# Nanobody substitutions at the interface with Dictyostelium mgp4

The target is GTPase activating protein homolog 4 (mgp4) from *Dictyostelium discoideum*.

Target sequence: IPIEEIMFKQKSKFPNLDIPYILVLLVNLIKKLDNGMGMKTEGIFRIPGHTSEVNALKKLINEQGEYQFPPDLYSIHPIASLLKLWLREMPQPLIPNYVYDKSLECQSIEEFIVFFKFLPASNQKIITYLAGFLNELVQPDNVVTSKMNLDNVAMVFAPSFLRCDSQDMILANVDREKTLVKLIIEGYLKLS

Starting nanobody, numbered sequentially along the chain: EVQLVESGGGLVQPGGSLRLSCAASGFTFDDWAMGWFRQAPGQEREFVAYITMDSGETDYSDSAKGRFTISRDNAKNTVYLQMNSLKPEDTGVYFCAAAQDWHTTGDFYDYWGQGTQVTVSS

Computed backbone of the complex, before any changes:
């Protein structure tokens, strides 16, 4: 479902929320679970949640709404998996294909901002929100336990931000996509 | 030139075993997640198993869990699917696939092999 349709459908229930509620729900669960230690989970976002648990979480969200399910039913890895999956399964990537090549040429966050400001408002707000969360995730006091530093997180999140349409360019662009995601995470304060 | 070449398929009786191999070339194998998918005649391609890059965390579809084991040998750039206790329902073409990150949906895999036929029948 396109981002615009999601925002339209949720407006009656969440009129003041400018990003999809599912993102806020999943990020908040990660921060609150395990007695507030969720972001310190070893291998977070690299270790997959079991497919059965991820599917159970999707079903519960669909049937009962995200804010009604008990958090003690789920561990960190299925929730982290669902966040990445939700982003990857959108019809269009967060960084739209029409700016894909230009975005990979960026050597700084300032160069990215040049075209970022012309993206749809929802894309801008989602990218900024996620970049802020990921910036917090890679702070040293989380990384010492999670073992997920900036390079690791950028690598596993690149497919959630970008989608290469050209089969023959996928390999050439792997490191470039990681580098762009690192720039976005490090420079997130300048996006707002 | 990324290539994924599956082998090890064949005809086997119910209850039997097969070991599929997928030889990979043209990319840094260690950095890529690998998956096995299958397609029965007249059906959509379905997820069987994946194994993550480097350390090799694994997961399986409900139908494969307990019977199939995915593994990888990074020194040989090869991923395997050990299939035990085979059933007629396991019949189909088995595809090896590679992605930058693990996924259970085939649309998110970047590279695919040509497939190897597995037939389970008396």
């Amino acid at each position: 479902i396109p981002i615009e349709e999601i925002m339209f459908k949720q407006k009656s229930k969440f009129p003041n929320l400018d990003i999809p509620y599912i993102l806020v729900l999943l990020v908040n669960l990660i921060k609150k679970l395990d007695n507030g230690m969720g972001m310190k989970t070893e291998g977070i976002f690299r270790i997959p949640g079991h497919t059965s648990e991820v599917n159970a979480l999707k079903k519960l969200i669909n049937e009962q709404g995200e804010y009604q399910f008990p958090p003690d039913l789920y561990s960190i890895h299925p929730i982290a998996s669902l966040l990445k999956l939700w982003l990857r399964e959108m019809p269009q990537p967060l960084i739209p294909n029409y700016v894909y090549d230009k975005s990979l040429e960026c050597q700084s966050i300032e160069e990215f901002i040049v075209f970022f400001k012309f993206l749809p408002a929802s894309n801008q707000k989602i990218i900024t929100y996620l970049a802020g969360f990921l910036n917090e995730l890679v702070q040293p006091d989380n990384v010492v336990t999670s073992k997920m530093n900036l390079d690791n997180v950028a690598m596993v999140f690149a497919p959630s931000f970008l989608r290469c349409d050209s089969q023959d360019m996928i390999l050439a662009n792997v490191d470039r996509e990681k580098t762009l995601v690192k720039l976005i995470i490090e420079g997130y304060l300048k996006l707002s | 030139e990324v290539q994924l070449v599956e082998s090890g398929g064949g005809l086997v009786q119910p209850g039997g075993s097969l070991r599929l191999s997928c030889a990979a070339s043209g990319f840094t194998f260690d950095d890529w997640a690998m998956g096995w998918f299958r397609q029965a005649p007249g059906q959509e391609r379905e997820f069987v198993a994946y194994i993550t890059m480097d350390s090799g965390e694994t997961d399986y579809s409900d139908s494969a869990k307990g019977r199939f084991t995915i593994s990888r040998d990074n020194a040989k750039n090869t991923v395997y699917l050990q299939m035990n206790s085979l059933k007629p329902e396991d019949t189909g073409v088995y595809f090896c696939a590679a992605a930058q990150d693990w996924h259970t949906t085939g649309d998110f895999y970047d590279y695919w092999g040509q497939g190897t036929q597995v037939t389970v029948s008396s």

All structures and binding outcomes described here are computed predictions, not measurements.

## CDR3 and its neighbouring loops

The first variant changes binder Asp59 to His in CDR2 and His103 to Phe in CDR3, and predicted binding is reduced. In the starting design, which remains the parent, Asp59 hydrogen bonds to the backbone and side chain of target Thr51, while His103 rests against target Leu85, Arg88 and Glu89. The variant cannot be placed reliably on the target, and neither substitution can be blamed alone.

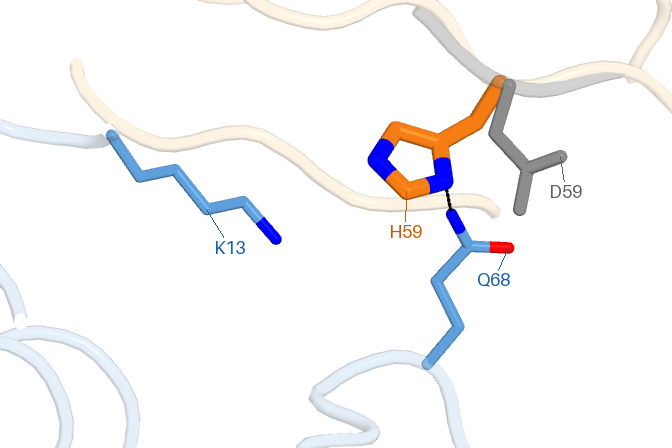
Asp59 to His, with the old binder overlaid on the new pose, the old side chain in gray, the new in orange, and target Lys13 and Gln68 in blue. These views use one predicted model apiece and draw its polar contacts as dashes; the discussion ignores those that don't recur across predictions.

Changing only binder His103 to Asp is slightly disfavored by the calculation. No dependable pose emerges, but the parent suggests a reason: aspartate removes a ring from beside target Leu85 and brings a negative charge near target Glu89.

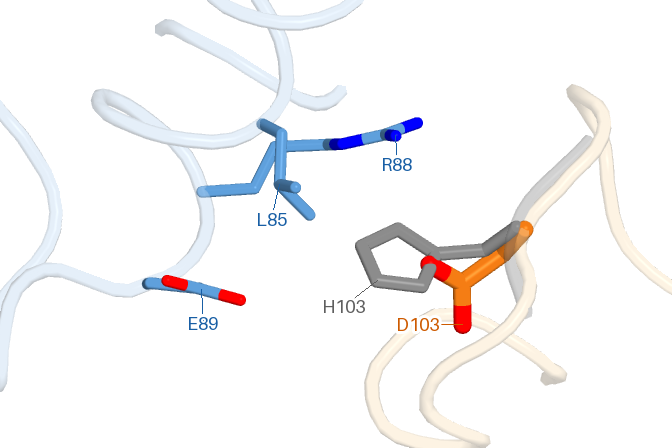
His103 to Asp, with target Leu85, Arg88 and Glu89.

When binder Gly26 to Leu, in CDR1, accompanies His103 to Asp, the modelled interaction gets weaker than the parent's. Gly26 only grazes target Leu171, and the variant's placement is uncertain. The loss is clearer than with Asp103 alone, so leucine may add a cost, perhaps by restricting the loop's backbone.

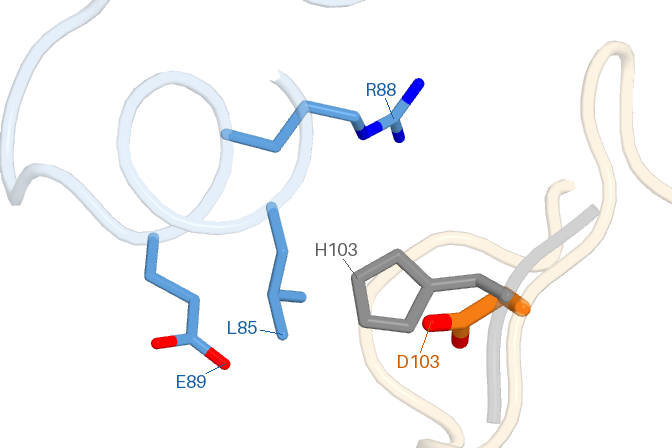
The His103 to Asp substitution of this pair, with target Leu85, Arg88 and Glu89.

Changing binder Trp102 to Tyr and His103 to Tyr, both in CDR3, greatly improves predicted binding. Like the tryptophan, Tyr102 lies against target Pro48 and Ser81, but it adds a hydrogen bond to Ser81 and loses a backbone hydrogen bond to target Arg88. Tyr103 touches and hydrogen bonds to that arginine, giving up target Leu85 and Glu89, and binder Trp32 loses contact with target Ile170. A ring tipped with a hydroxyl plausibly suits this partly polar surface, although the credit cannot be divided between the substitutions. This variant becomes the parent.

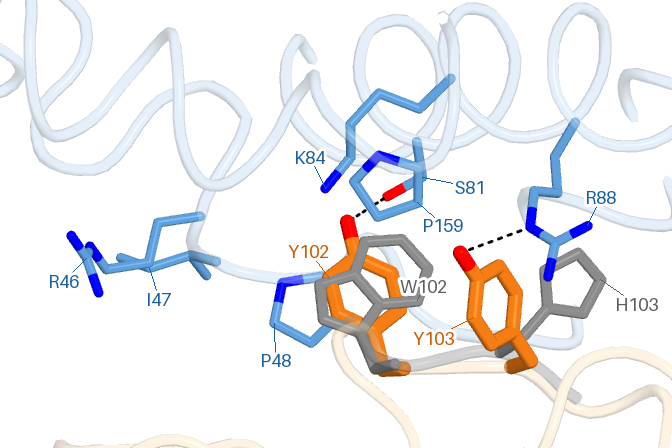
Trp102 to Tyr and His103 to Tyr, with target residues including Pro48, Ser81 and Arg88.

In CDR1, binder Phe27 to Trp leaves predicted binding essentially unchanged. Either ring leans on target Leu171, and an added contact between binder Tyr102 and target Ile47 brings no evident benefit. Phenylalanine seems large enough for this patch and is retained.

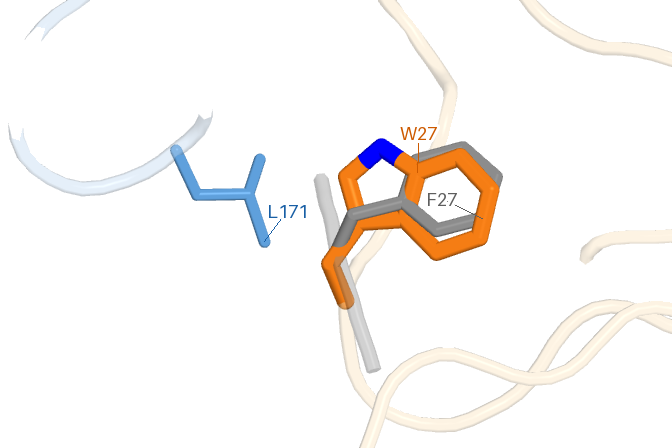
Phe27 to Trp, with target Leu171.

## The surface around target Arg46 and Thr51

With binder Met53 to Gln in CDR2, the nanobody is expected to be a much weaker binder. Methionine makes only glancing contact with target Arg46, and the variant has no trustworthy pose. Such a marginal contact does not explain so large a loss, though a polar amide may suit this site less well than a nonpolar side chain.

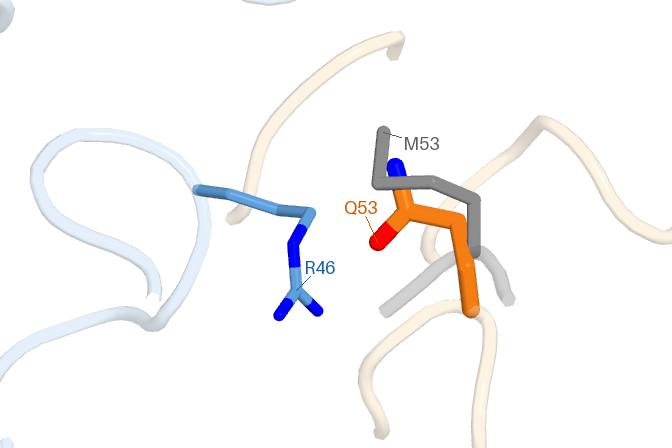
Met53 to Gln, with target Arg46.

The calculation strongly disfavors binder Thr104 to Asn in CDR3. Asparagine keeps threonine's contact with target Thr51 and adds a hydrogen bond to it. Binder Trp32, Phe47 and Glu57 also gain contacts, with target Ile170, Thr51 and Ile47 respectively. These gains leave the result unexplained, and show that a richer set of contacts need not mean a better design.

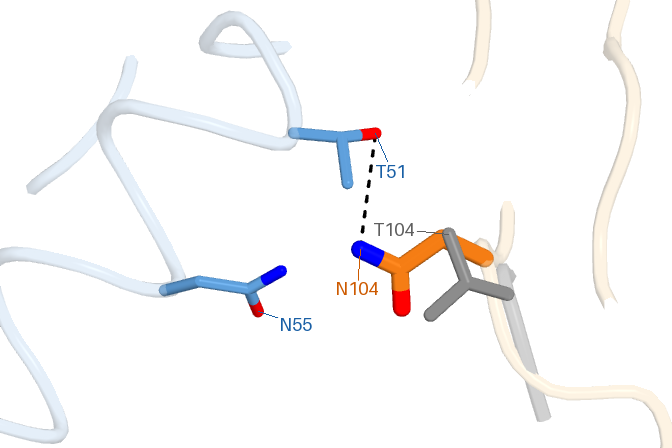
Thr104 to Asn, with target Thr51 and Asn55.

With binder Met53 to Trp, the modelled interaction gets stronger. Where methionine scarcely reaches target Arg46, tryptophan settles against both Arg46 and Val156, although binder Asp59 loses its packing against target Thr51. A broad, flat indole can cover an arginine side chain and a nearby nonpolar patch together. Alongside the glutamine result, this suggests that position 53 rewards a large, mostly nonpolar surface. Trp53 joins the two tyrosines in the parent.

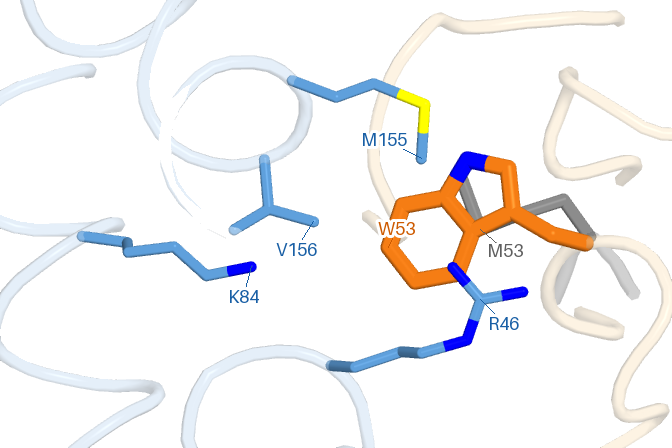
Met53 to Trp, with target Arg46, Lys84, Met155 and Val156.

## Charged side chains across the interface

Binder Phe108 to Lys, in CDR3, reduces predicted binding. Phenylalanine lies across target Arg88 and Glu89. Lysine keeps those contacts, reaches target Leu85 and forms a salt bridge with Glu89. Elsewhere, binder Trp53 gains contact with target Met155, and binder Asp59 with target His50 and Thr51. The contacts alone do not account for the loss. Possibly the salt bridge fails to repay the removal of the ring and the placing of a positive charge beside Arg88.

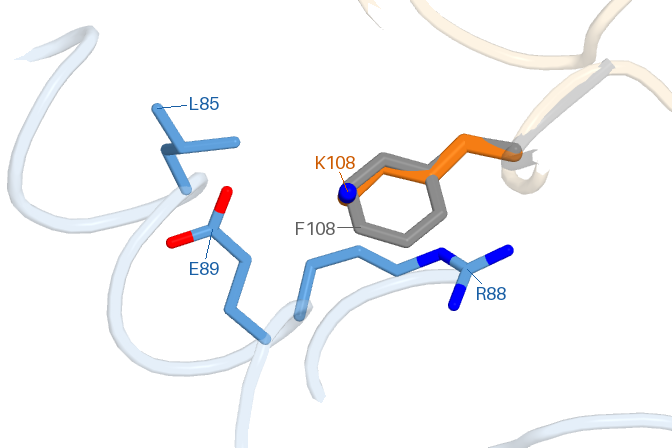
Phe108 to Lys, with target Leu85, Arg88 and Glu89.

Changing binder Glu57 to Trp in CDR2 makes the modelled interaction much weaker. Glutamate sits against target Pro48, whereas the tryptophan variant finds no well-defined position. The indole may be too bulky here, or the lost charge may matter.

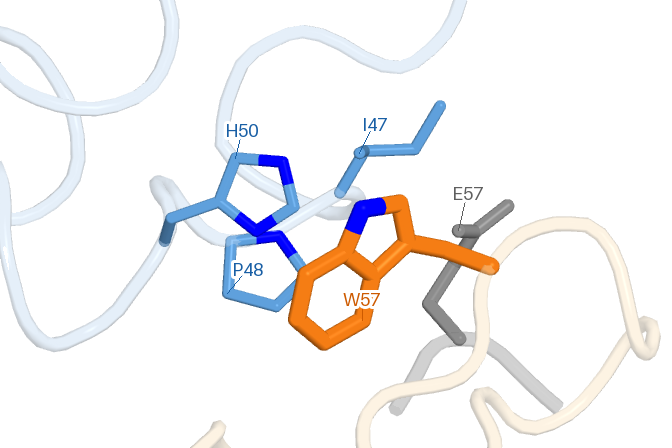
Glu57 to Trp, with target Ile47, Pro48 and His50.

Binder Gln100 to Lys, in CDR3, is slightly favored by the calculation. Glutamine only skims target Pro159, Ile170, Val174 and Glu177. Lysine lays its chain against Pro159 and forms a salt bridge with Glu177, so its reach and charge probably supply the modest gain. Lys100 is carried forward in the parent.

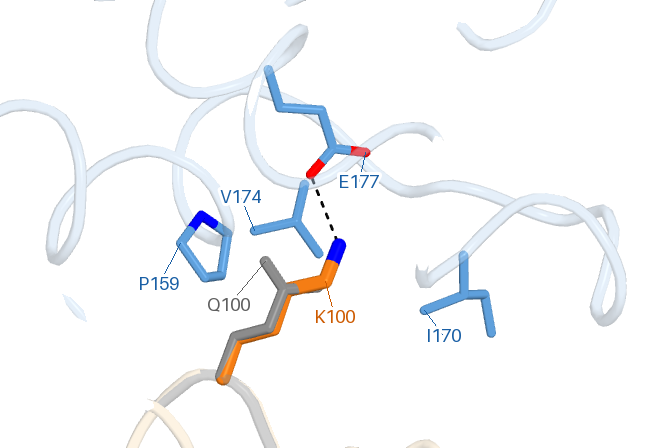
Gln100 to Lys, with target Pro159, Ile170, Val174 and Glu177.

Combining binder Asp101 to Tyr with Phe108 to Gln, both in CDR3, sharply reduces predicted binding. The pair removes the carboxylate that forms a salt bridge with target Lys84 and the ring that covers target Arg88 and Glu89. Either loss could matter, and the pose is too uncertain to show what the new side chains do.

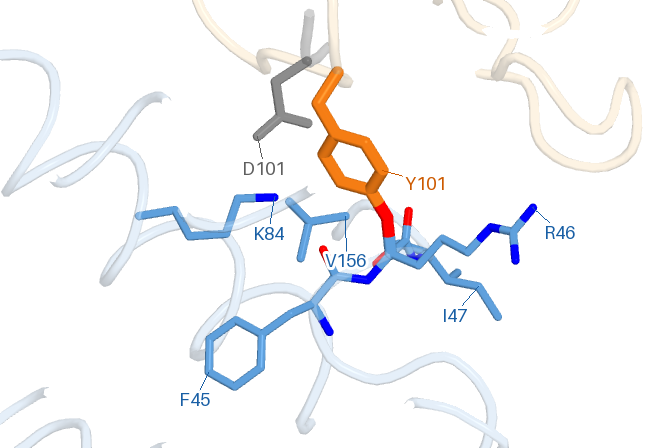
The Asp101 to Tyr substitution of this pair, with target residues including Arg46, Lys84 and Val156.

## The patches at target Pro48 and Arg88

A variant with binder Tyr50 to Trp in CDR2 and Phe108 to Trp in CDR3 is expected to be a far weaker binder. Trp50 keeps the contact with target Pro48 and adds a hydrogen bond to target Thr51, while Trp108 stays on target Arg88 and Glu89. However, binder Trp53, Lys100 and Tyr111 lose their packing against target Val156, Pro159 and Ile170 respectively. One or both larger rings may shift the nanobody enough to loosen other parts of the interface.

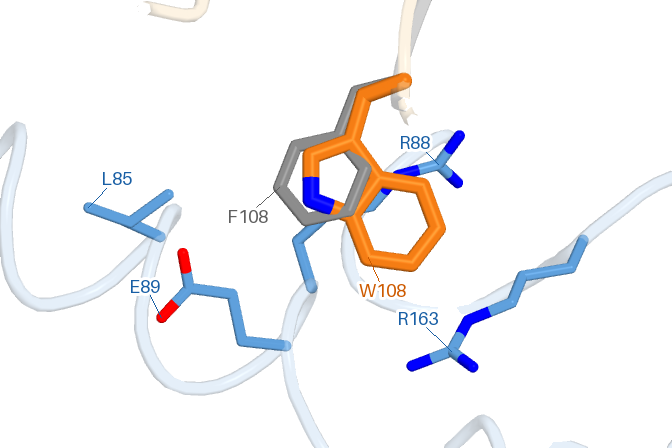
The Phe108 to Trp substitution of this pair, with target Leu85, Arg88, Glu89 and Arg163.

Binder Thr52 to Asp, in CDR2, is strongly disfavored by the calculation. Threonine fits against target Pro48, whereas aspartate merely brushes Pro48 and Arg46. Binder Tyr102 also trades its packing on target Ser81 for contact with target Ile47 and a hydrogen bond to target Lys84. A carboxylate is probably a poor partner for the nonpolar proline ring, and no salt bridge with Arg46 forms to compensate.

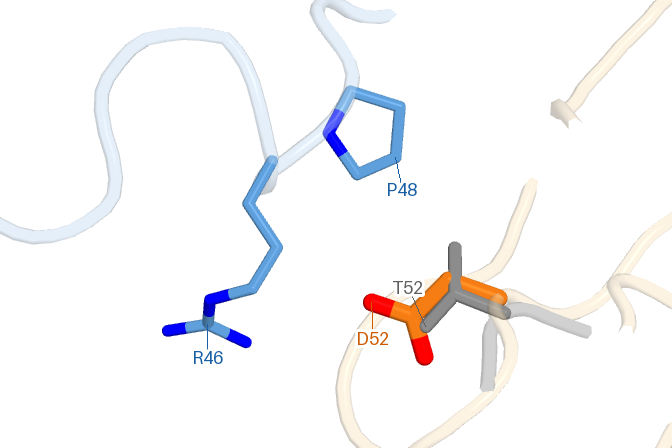
Thr52 to Asp, with target Arg46 and Pro48.

## The whole interface

The best design carries Met53 to Trp, Gln100 to Lys, Trp102 to Tyr and His103 to Tyr. Its predicted binding is greatly improved over the start, and its interface is modelled with confidence.

Final sequence: EVQLVESGGGLVQPGGSLRLSCAASGFTFDDWAMGWFRQAPGQEREFVAYITWDSGETDYSDSAKGRFTISRDNAKNTVYLQMNSLKPEDTGVYFCAAAKDYYTTGDFYDYWGQGTQVTVSS

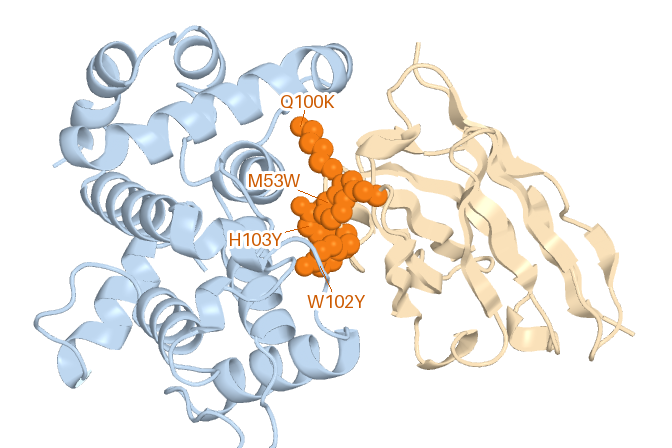
The final complex, with the target in pale blue, the binder in pale orange and the side chains that differ from the start as orange spheres.

The predictions favor a binder with aromatic side chains at particular sites: Trp53 against target Arg46 and Val156, Tyr102 against target Pro48 and Ser81, Tyr103 against target Arg88, and Phe108 across target Arg88 and Glu89. The two tyrosines are supported only as a pair.

The favored design also matches charges, pairing binder Lys100 with target Glu177, binder Asp101 with target Lys84, and binder Asp54 with target Arg46, although only Lys100 is tested alone. Binder Tyr50, Thr52 and Glu57 gather around target Pro48, and binder Asp59 and Thr104 hold target Thr51. Binder Phe27 and Trp32 cover target Leu171, while binder Asp110 and Tyr111 cover target Ile170.

The calculation disfavors aspartate at binder position 52 and, slightly, at 103, as well as glutamine at 53, tryptophan at 57, asparagine at 104 and lysine at 108. Bulk is no general remedy: tryptophan improves predicted binding at 53, leaves it about the same at 27 and greatly reduces it at 57.